# Reading a minibinder interface with gamma-glutamylcyclotransferase

The target is gamma-glutamylcyclotransferase from Alteromonadales: MSSQPEHLFVYGTLRAGYPNQHILDSIGGNRQSASLCGDLIESGWGAALGCPGLVLNPEGTVIQGEVFSSLNLHKHWDELDAFEGNEYQRVAAEVALHNGKVQLAWVYVVKLTK

The starting design is a 64-residue minibinder: SLSREELAKLARFAAEKSPRFRRRFEAVRKANGTEGELLEVFMALMAEHREEFERILREFLRSQ

Structure prediction before any mutation:
Amino acid sequence: MSSQPEHLFVYGTLRAGYPNQHILDSIGGNRQSASLCGDLIESGWGAALGCPGLVLNPEGTVIQGEVFSSLNLHKHWDELDAFEGNEYQRVAAEVALHNGKVQLAWVYVVKLTK
Amino acid sequence: SLSREELAKLARFAAEKSPRFRRRFEAVRKANGTEGELLEVFMALMAEHREEFERILREFLRSQ
């Protein structure tokens, strides 16, 4: 018995046409254009390379991305969490779909350290 | 056998030593790639440019 589809908002290289597209393609599902509000900050790699990460912020900028929807995501969350790493956490957020509808989706955001 | 932290340190070292690795990492950053996404590209580069990577790795190990 399949569960309801789950949704992941992606804003980086997991998007269609980007270097890591194959990771979500191997899970299988559908993509649609979407956006949410937030800030892209550089997370700490020190001075050599800054990798951007999302901080949700209703008053931030509009961040363009995609929602990946799949009946298979429940089998892959542990793998995706490990792929993104300990500096990121998966949270639920409302995203705006291209058709104007709001969709609740998972998204990887930077952990705020203190 | 490298931890994720060790792999990230090696990636930073590679970017300092190699314009090829640096350019690819900059492209990932411009595409909003996360750390995990960058490390995936790094692993692909290691396989694609094995001789250059092996030289970088030797230098890295000597610097530790």

## The site

The site is mostly loops. One target loop, from Ser43 to Pro52, offers the hydrophobic side chains of Trp45, Leu49 and Cys51. Another region offers hydrogen bonds through Thr13, Arg15 and Asn20, and a third mixes aromatic Phe83 and Tyr88 with acidic Glu84 and Glu87. The binder meets this surface with three helices and the loop joining the second to the third.

All the structures and effects described here come from computed predictions, not from measurements. Each step is compared with the parent sequence, meaning the best design up to that point.

## Step 1: Arg29Val

Is the target predicted to be bound less tightly after Arg29Val?

Result: Yes, far less tightly. Arg29, in the binder's second helix, rests against target Gly50. With valine there, the binder cannot be placed with confidence. A short, branched side chain may lack the reach this position needs.

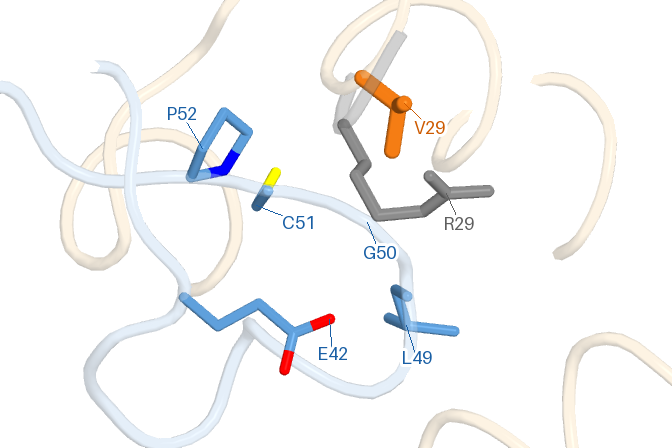
Arg29Val, with the old side chain in gray, the new one in orange and target residues, including Leu49, Gly50 and Cys51, in blue. These views use one predicted model apiece and draw its polar contacts as dashes; the text counts only contacts that most of the models share.

## Step 2: Arg29Met

Does Arg29Met help or hurt predicted binding?

Result: It hurts badly. Methionine is long, flexible and comfortable in a helix, yet it gives no reliable complex either. Reach toward target Gly50 is probably only part of the story, and arginine's charged, hydrogen-bonding tip may matter too.

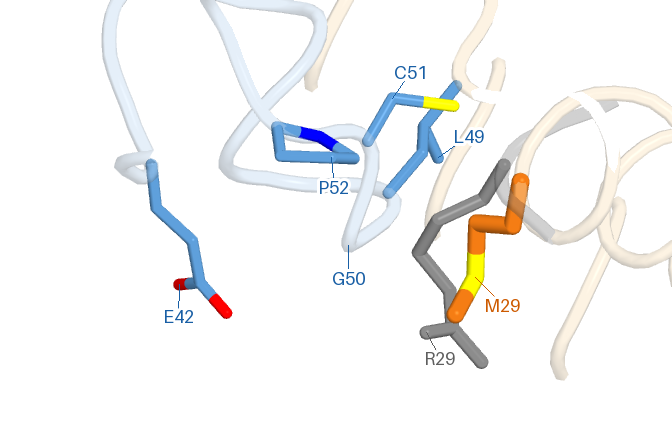
Arg29Met near target Glu42, Leu49 and Gly50.

## Step 3: Asn32Phe

At a best estimate, does Asn32Phe strengthen, weaken or preserve binding?

Result: It weakens binding greatly, by this estimate. Asn32 sits in the binder's loop against target Tyr11. Pairing two aromatic rings sounds attractive, but the variant has no clear binding position. The turn may need something smaller and more polar.

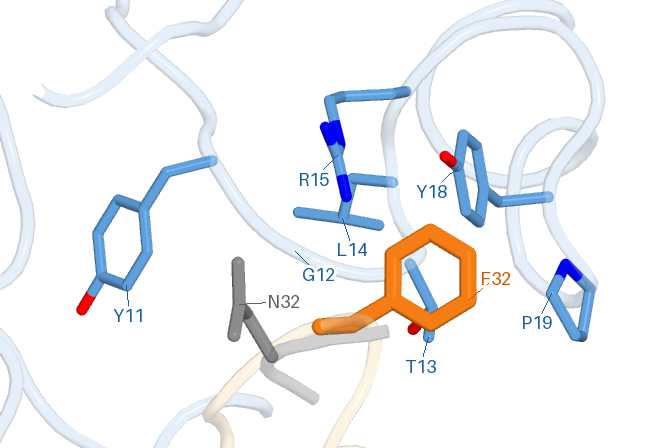
Asn32Phe laid onto the parent's pose, near target Tyr11, Arg15 and Tyr18.

## Step 4: Glu26Asp

Does Glu26Asp reduce the binder's predicted affinity?

Result: No, it seems to increase, and this variant becomes the parent sequence. The mutation shortens an acidic side chain in the second helix by one carbon. Neither version touches the target consistently, so direct contacts do not explain the gain.

Elsewhere, binder Arg29 gains a hydrogen bond to the backbone of target Leu49. Binder Phe25 loses its packing against Leu49, and target Trp45 loses a contact with binder Ala11 and a hydrogen bond with binder Glu35.

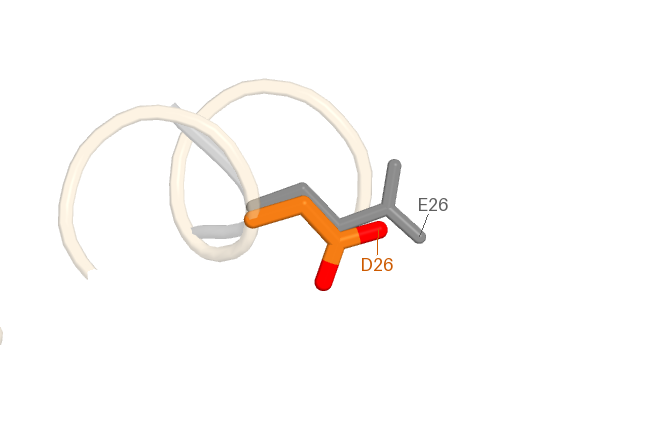
Glu26Asp, with no target residue close enough to be drawn.

## Step 5: Glu35Leu

Put plainly, does Glu35Leu help or harm modelled binding?

Result: It helps, and the mutation is kept. Glu35, in the binder's third helix, lies against target Leu49 and Cys51. Leucine nestles among target Trp45, Gly46, Cys51, Glu87 and Tyr88, preserving the backbone hydrogen bond to Tyr88. Binder Arg4 also gains a salt bridge with target Glu87, and binder Thr34 meets target Tyr11.

A greasy patch bordered by an acid probably suits leucine better than glutamate, whose negative charge is costly to take out of water.

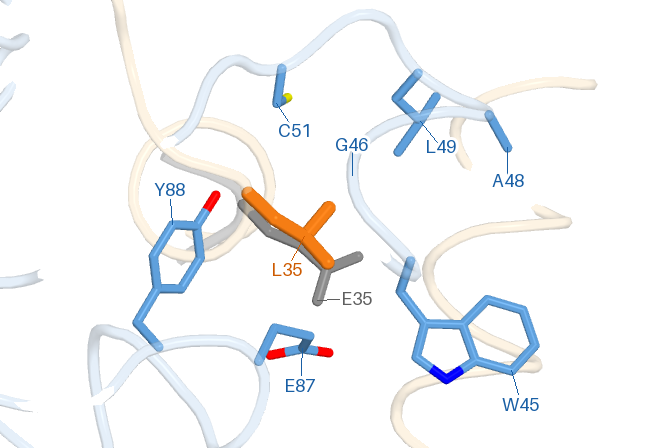
Glu35Leu among target Trp45, Cys51, Glu87 and Tyr88.

## Step 6: Leu38Asn

Should we expect a looser hold on the target after Leu38Asn?

Result: Yes, a much looser one is predicted. Binder Leu38, a helical turn beyond Leu35, contacts target Cys51. Asparagine leaves the binder's placement uncertain. It is not much smaller than leucine, but its polar amide is likely a poor fit for a hydrophobic surface.

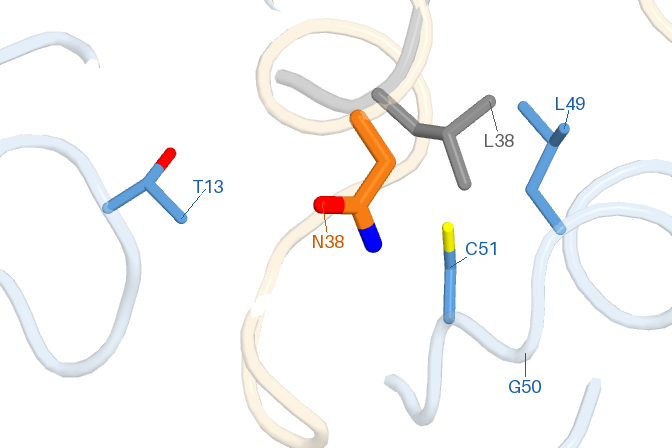
Leu38Asn beside target Leu49, Gly50 and Cys51.

## Step 7: Arg29Ile/Glu37Arg

Does Arg29Ile/Glu37Arg help or hurt in the prediction?

Result: It hurts severely, and no dependable complex emerges. In the parent sequence, Arg29 touches target Gly50. Glu37, in the third helix, lies against target Gly12, Thr13 and Phe83, hydrogen-bonds to the side chain and backbone of Thr13, and uses its own backbone to bond with target Asn20.

Arginine might look like a better neighbour for nearby target Glu84, but it cannot accept hydrogen bonds as glutamate does. Still, other substitutions at binder position 29 are damaging alone, so either mutation could be responsible.

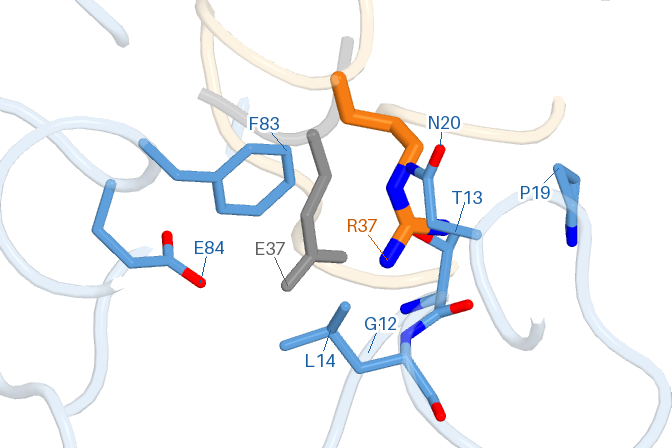
Glu37Arg laid onto the parent's pose, near target Thr13, Asn20, Phe83 and Glu84.

## Step 8: Ala11Tyr/Val41Ala

Is Ala11Tyr/Val41Ala estimated to strengthen, weaken or preserve binding?

Result: It weakens binding sharply, by this estimate. Ala11, in the binder's first helix, only grazes target Leu49, while Val41, in the third, brushes target Pro19 and Asn20. The variant cannot be docked convincingly. Tyrosine may crowd the interface or alanine may remove support, and this pair cannot separate the two.

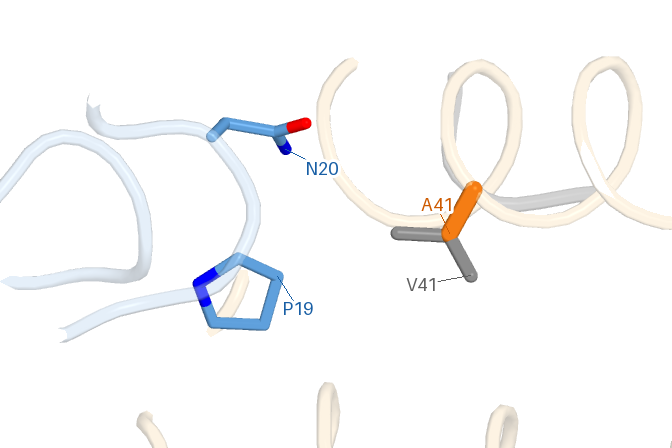
Val41Ala beside target Pro19 and Asn20.

## Step 9: Thr34Ala

Does Thr34Ala lower the computed affinity?

Result: Yes, it seems to fall steeply. From the binder's loop, Thr34 fits against target Tyr11, Glu84 and Tyr88 and hydrogen-bonds to Glu84. Alanine gives up both the hydroxyl and some packing surface, which plausibly explains why no well-defined complex remains.

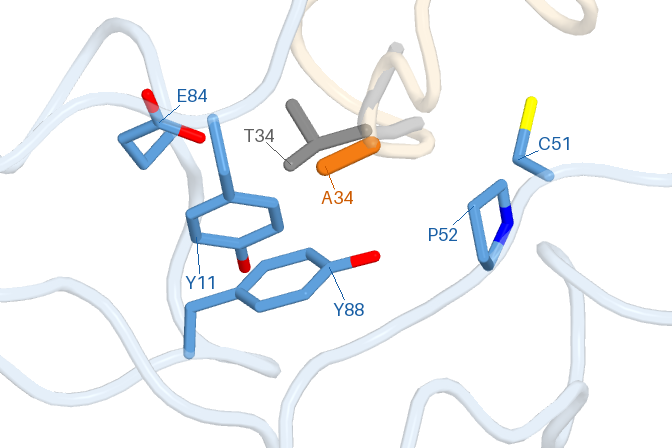
Thr34Ala among target Tyr11, Glu84 and Tyr88.

## Step 10: Phe25Leu

In plain terms, does Phe25Leu help or harm predicted binding?

Result: It helps, and Leu25 joins the parent sequence. Neither residue at this second-helix position makes a lasting contact with the target, so the contacts leave the gain unexplained. A smaller hydrophobic side chain might let the binder's helices settle more favorably.

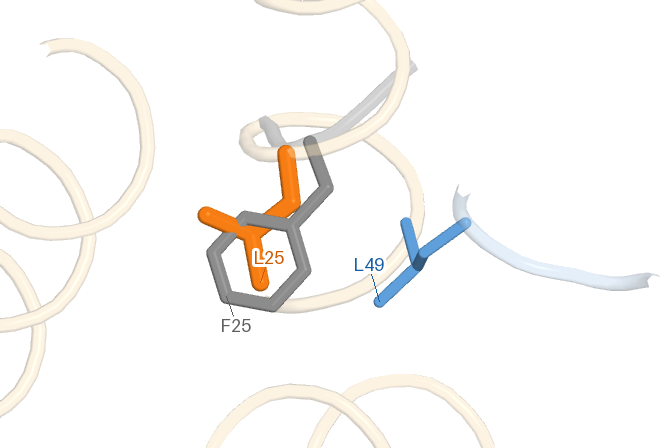
Phe25Leu with target Leu49.

## Step 11: Leu38Lys

Will the target be bound less tightly after Leu38Lys?

Result: Yes, far less tightly in the prediction. The binder leucine that touches target Cys51 gives way to a charged side chain, and the binding geometry becomes unreliable. Since asparagine also fares badly here, the position appears to need a nonpolar residue.

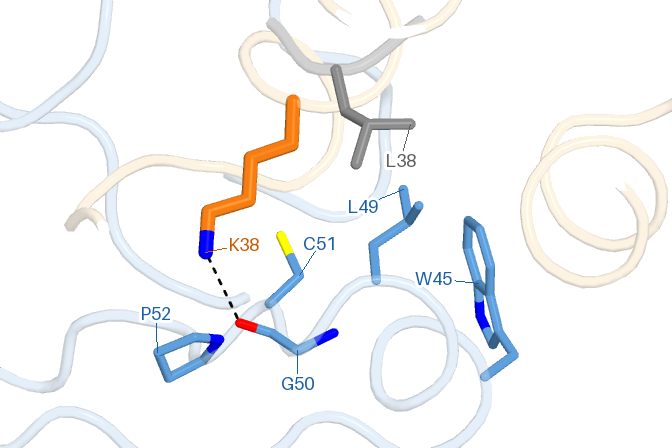
Leu38Lys near target Trp45, Leu49 and Cys51.

## Step 12: Ala11Thr/Leu39Pro

Does Ala11Thr/Leu39Pro help or hurt modelled binding?

Result: It hurts a great deal. Binder Ala11 skims target Trp45 and Leu49, and binder Leu39 leans on Trp45. The variant yields no trustworthy structure to compare. Proline lacks a backbone amide hydrogen and could distort the third helix, though the branched threonine may share the blame.

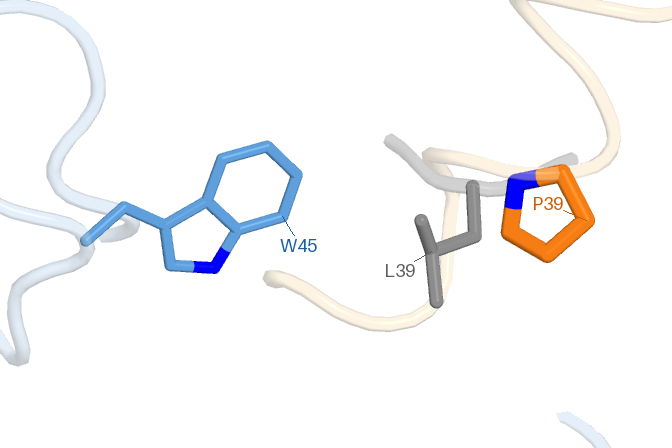
Leu39Pro laid onto the parent's pose, beside target Trp45.

## Step 13: Ala8Lys/Ala15Val

What is the best estimate for Ala8Lys/Ala15Val: stronger, weaker or unchanged binding?

Result: Stronger, by this estimate, and both mutations are carried forward. The two first-helix positions trade partners. Ala8 touches target Trp45, whereas Lys8 lies along target Leu49 and forms a salt bridge with target Glu87. Ala15 hardly reaches Leu49, whereas Val15 presses against Trp45.

The surroundings of that tryptophan change too. Binder Leu25 now contacts it and binder Asp26 hydrogen-bonds to it, while binder Leu35 lets go. Binder Arg29 and Leu38 lose their contacts with target Gly50 and Cys51, respectively, and binder Glu5 comes near the like-charged Glu87. The new interactions apparently outweigh these costs, though this step cannot credit either mutation alone.

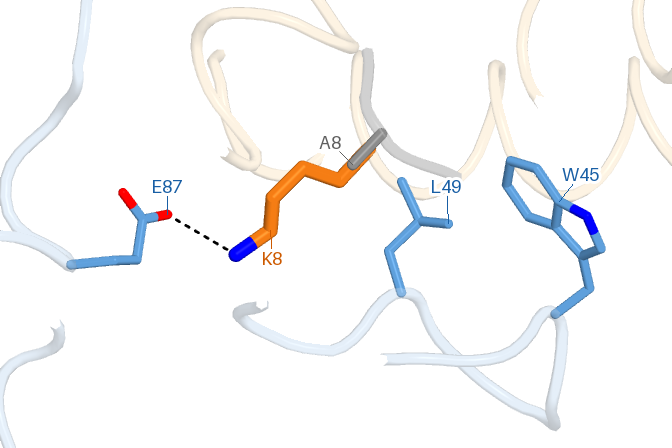
Ala8Lys with target Trp45, Leu49 and Glu87.

## Step 14: Thr34Phe

Does Thr34Phe reduce the expected affinity?

Result: Yes, it seems to drop a long way, and the binder's position is left in doubt. Phenylalanine cannot replace threonine's hydrogen bond to target Glu84 and may be too bulky beside target Tyr11 and Tyr88. Together with the alanine result, this suggests that the loop needs a compact side chain with a hydroxyl.

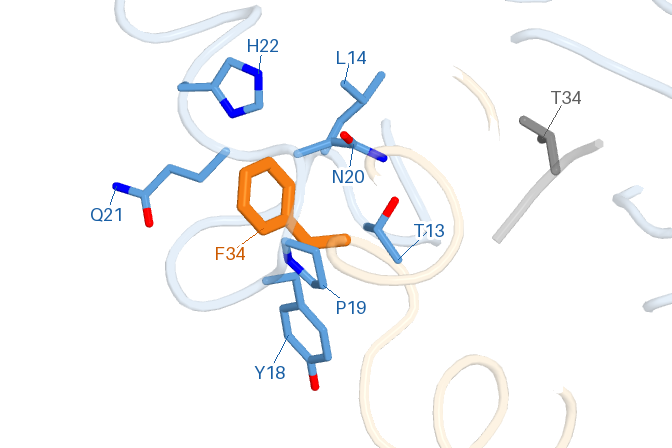
Thr34Phe laid onto the parent's pose, with target Thr13, Tyr18, Pro19 and Asn20.

## Step 15: Gly33Met

Simply put, does Gly33Met help or harm computed binding?

Result: It harms it greatly. Binder Gly33 makes only glancing contact with target Gly12, Thr13 and Pro52, yet methionine leaves no convincing fit. There may be no room for a side chain, or the loop may need backbone angles that only glycine adopts easily.

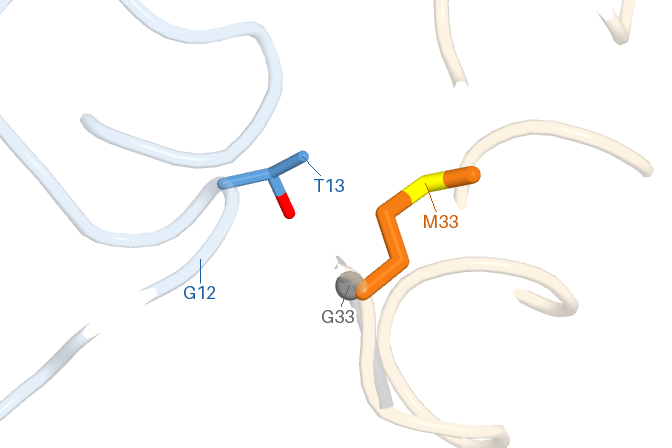
Gly33Met beside target Gly12 and Thr13.

## Step 16: Val15Ala

Is the target expected to be held less tightly after Val15Ala?

Result: Yes, much less tightly in the prediction. Restoring alanine trims the binder side chain that meets target Trp45, and the complex becomes uncertain. This isolates Val15 as important when Lys8 is present, probably for its hydrophobic bulk. It does not show whether Lys8 adds anything alongside valine.

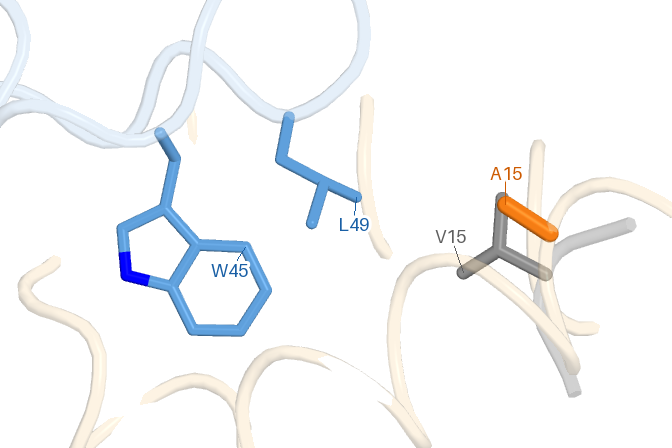
Val15Ala near target Trp45 and Leu49.

## Step 17: Val41Thr

Does Val41Thr help or hurt predicted binding?

Result: It hurts, plainly though not drastically, so the parent sequence stays. Binder Val41 lightly touches target Pro19 and Asn20. The similarly shaped threonine adds a hydrogen bond to Asn20, but binder Glu40 stops packing against that residue. A new hydrogen bond replaces bonds to water, so it may bring too little to offset the lost packing.

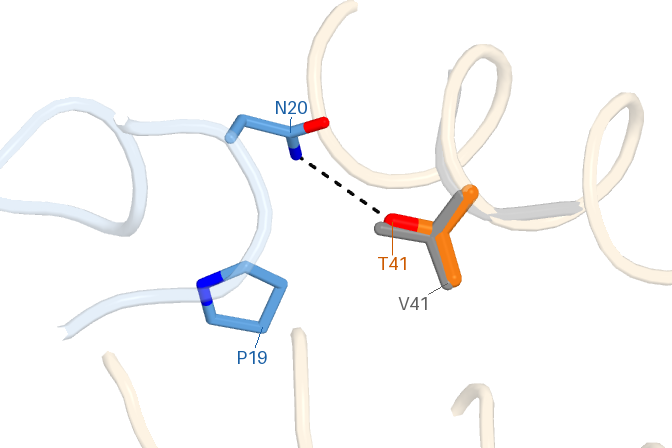
Val41Thr beside target Pro19 and Asn20.

## The best design

The highest-ranked design is the variant from step 13: SLSREELKKLARFAVEKSPRFRRRLDAVRKANGTLGELLEVFMALMAEHREEFERILREFLRSQ

It carries Ala8Lys/Ala15Val/Phe25Leu/Glu26Asp/Glu35Leu, ranks far above the starting design and has a confidently predicted interface.

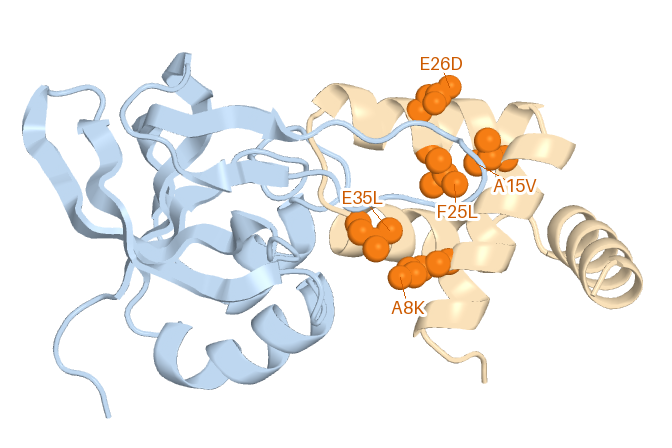
The whole final complex, with the target in pale blue, the binder in pale orange and the side chains that differ from the start as orange spheres.

## What this target wants from a binder

The predictions favor a largely hydrophobic cradle for target Trp45, built from binder Val15, Leu25 and Leu38, flanked by Arg22 and Arg29, with a hydrogen bond from Asp26. Near target Glu87, they favor leucine over glutamate at binder position 35, and the best design pairs that target acid with its positive Arg4 and Lys8.

In the binder's loop, they favor compact residues: Asn32 against target Tyr11, glycine at position 33, and Thr34 bonding to target Glu84. In the third helix, the best design keeps Glu37 to hydrogen-bond with target Thr13, Glu40 against target Asn20 and Phe83, and a nonpolar Val41.

The predictions argue against polar or charged residues at binder position 38, hydrophobic replacements for Arg29, bulky side chains in the loop, and shrinking Thr34 or, alongside Lys8, Val15. Larger residues at position 11, arginine at 37, proline at 39 and alanine at 41 also deserve caution, though each appears only in a paired mutation.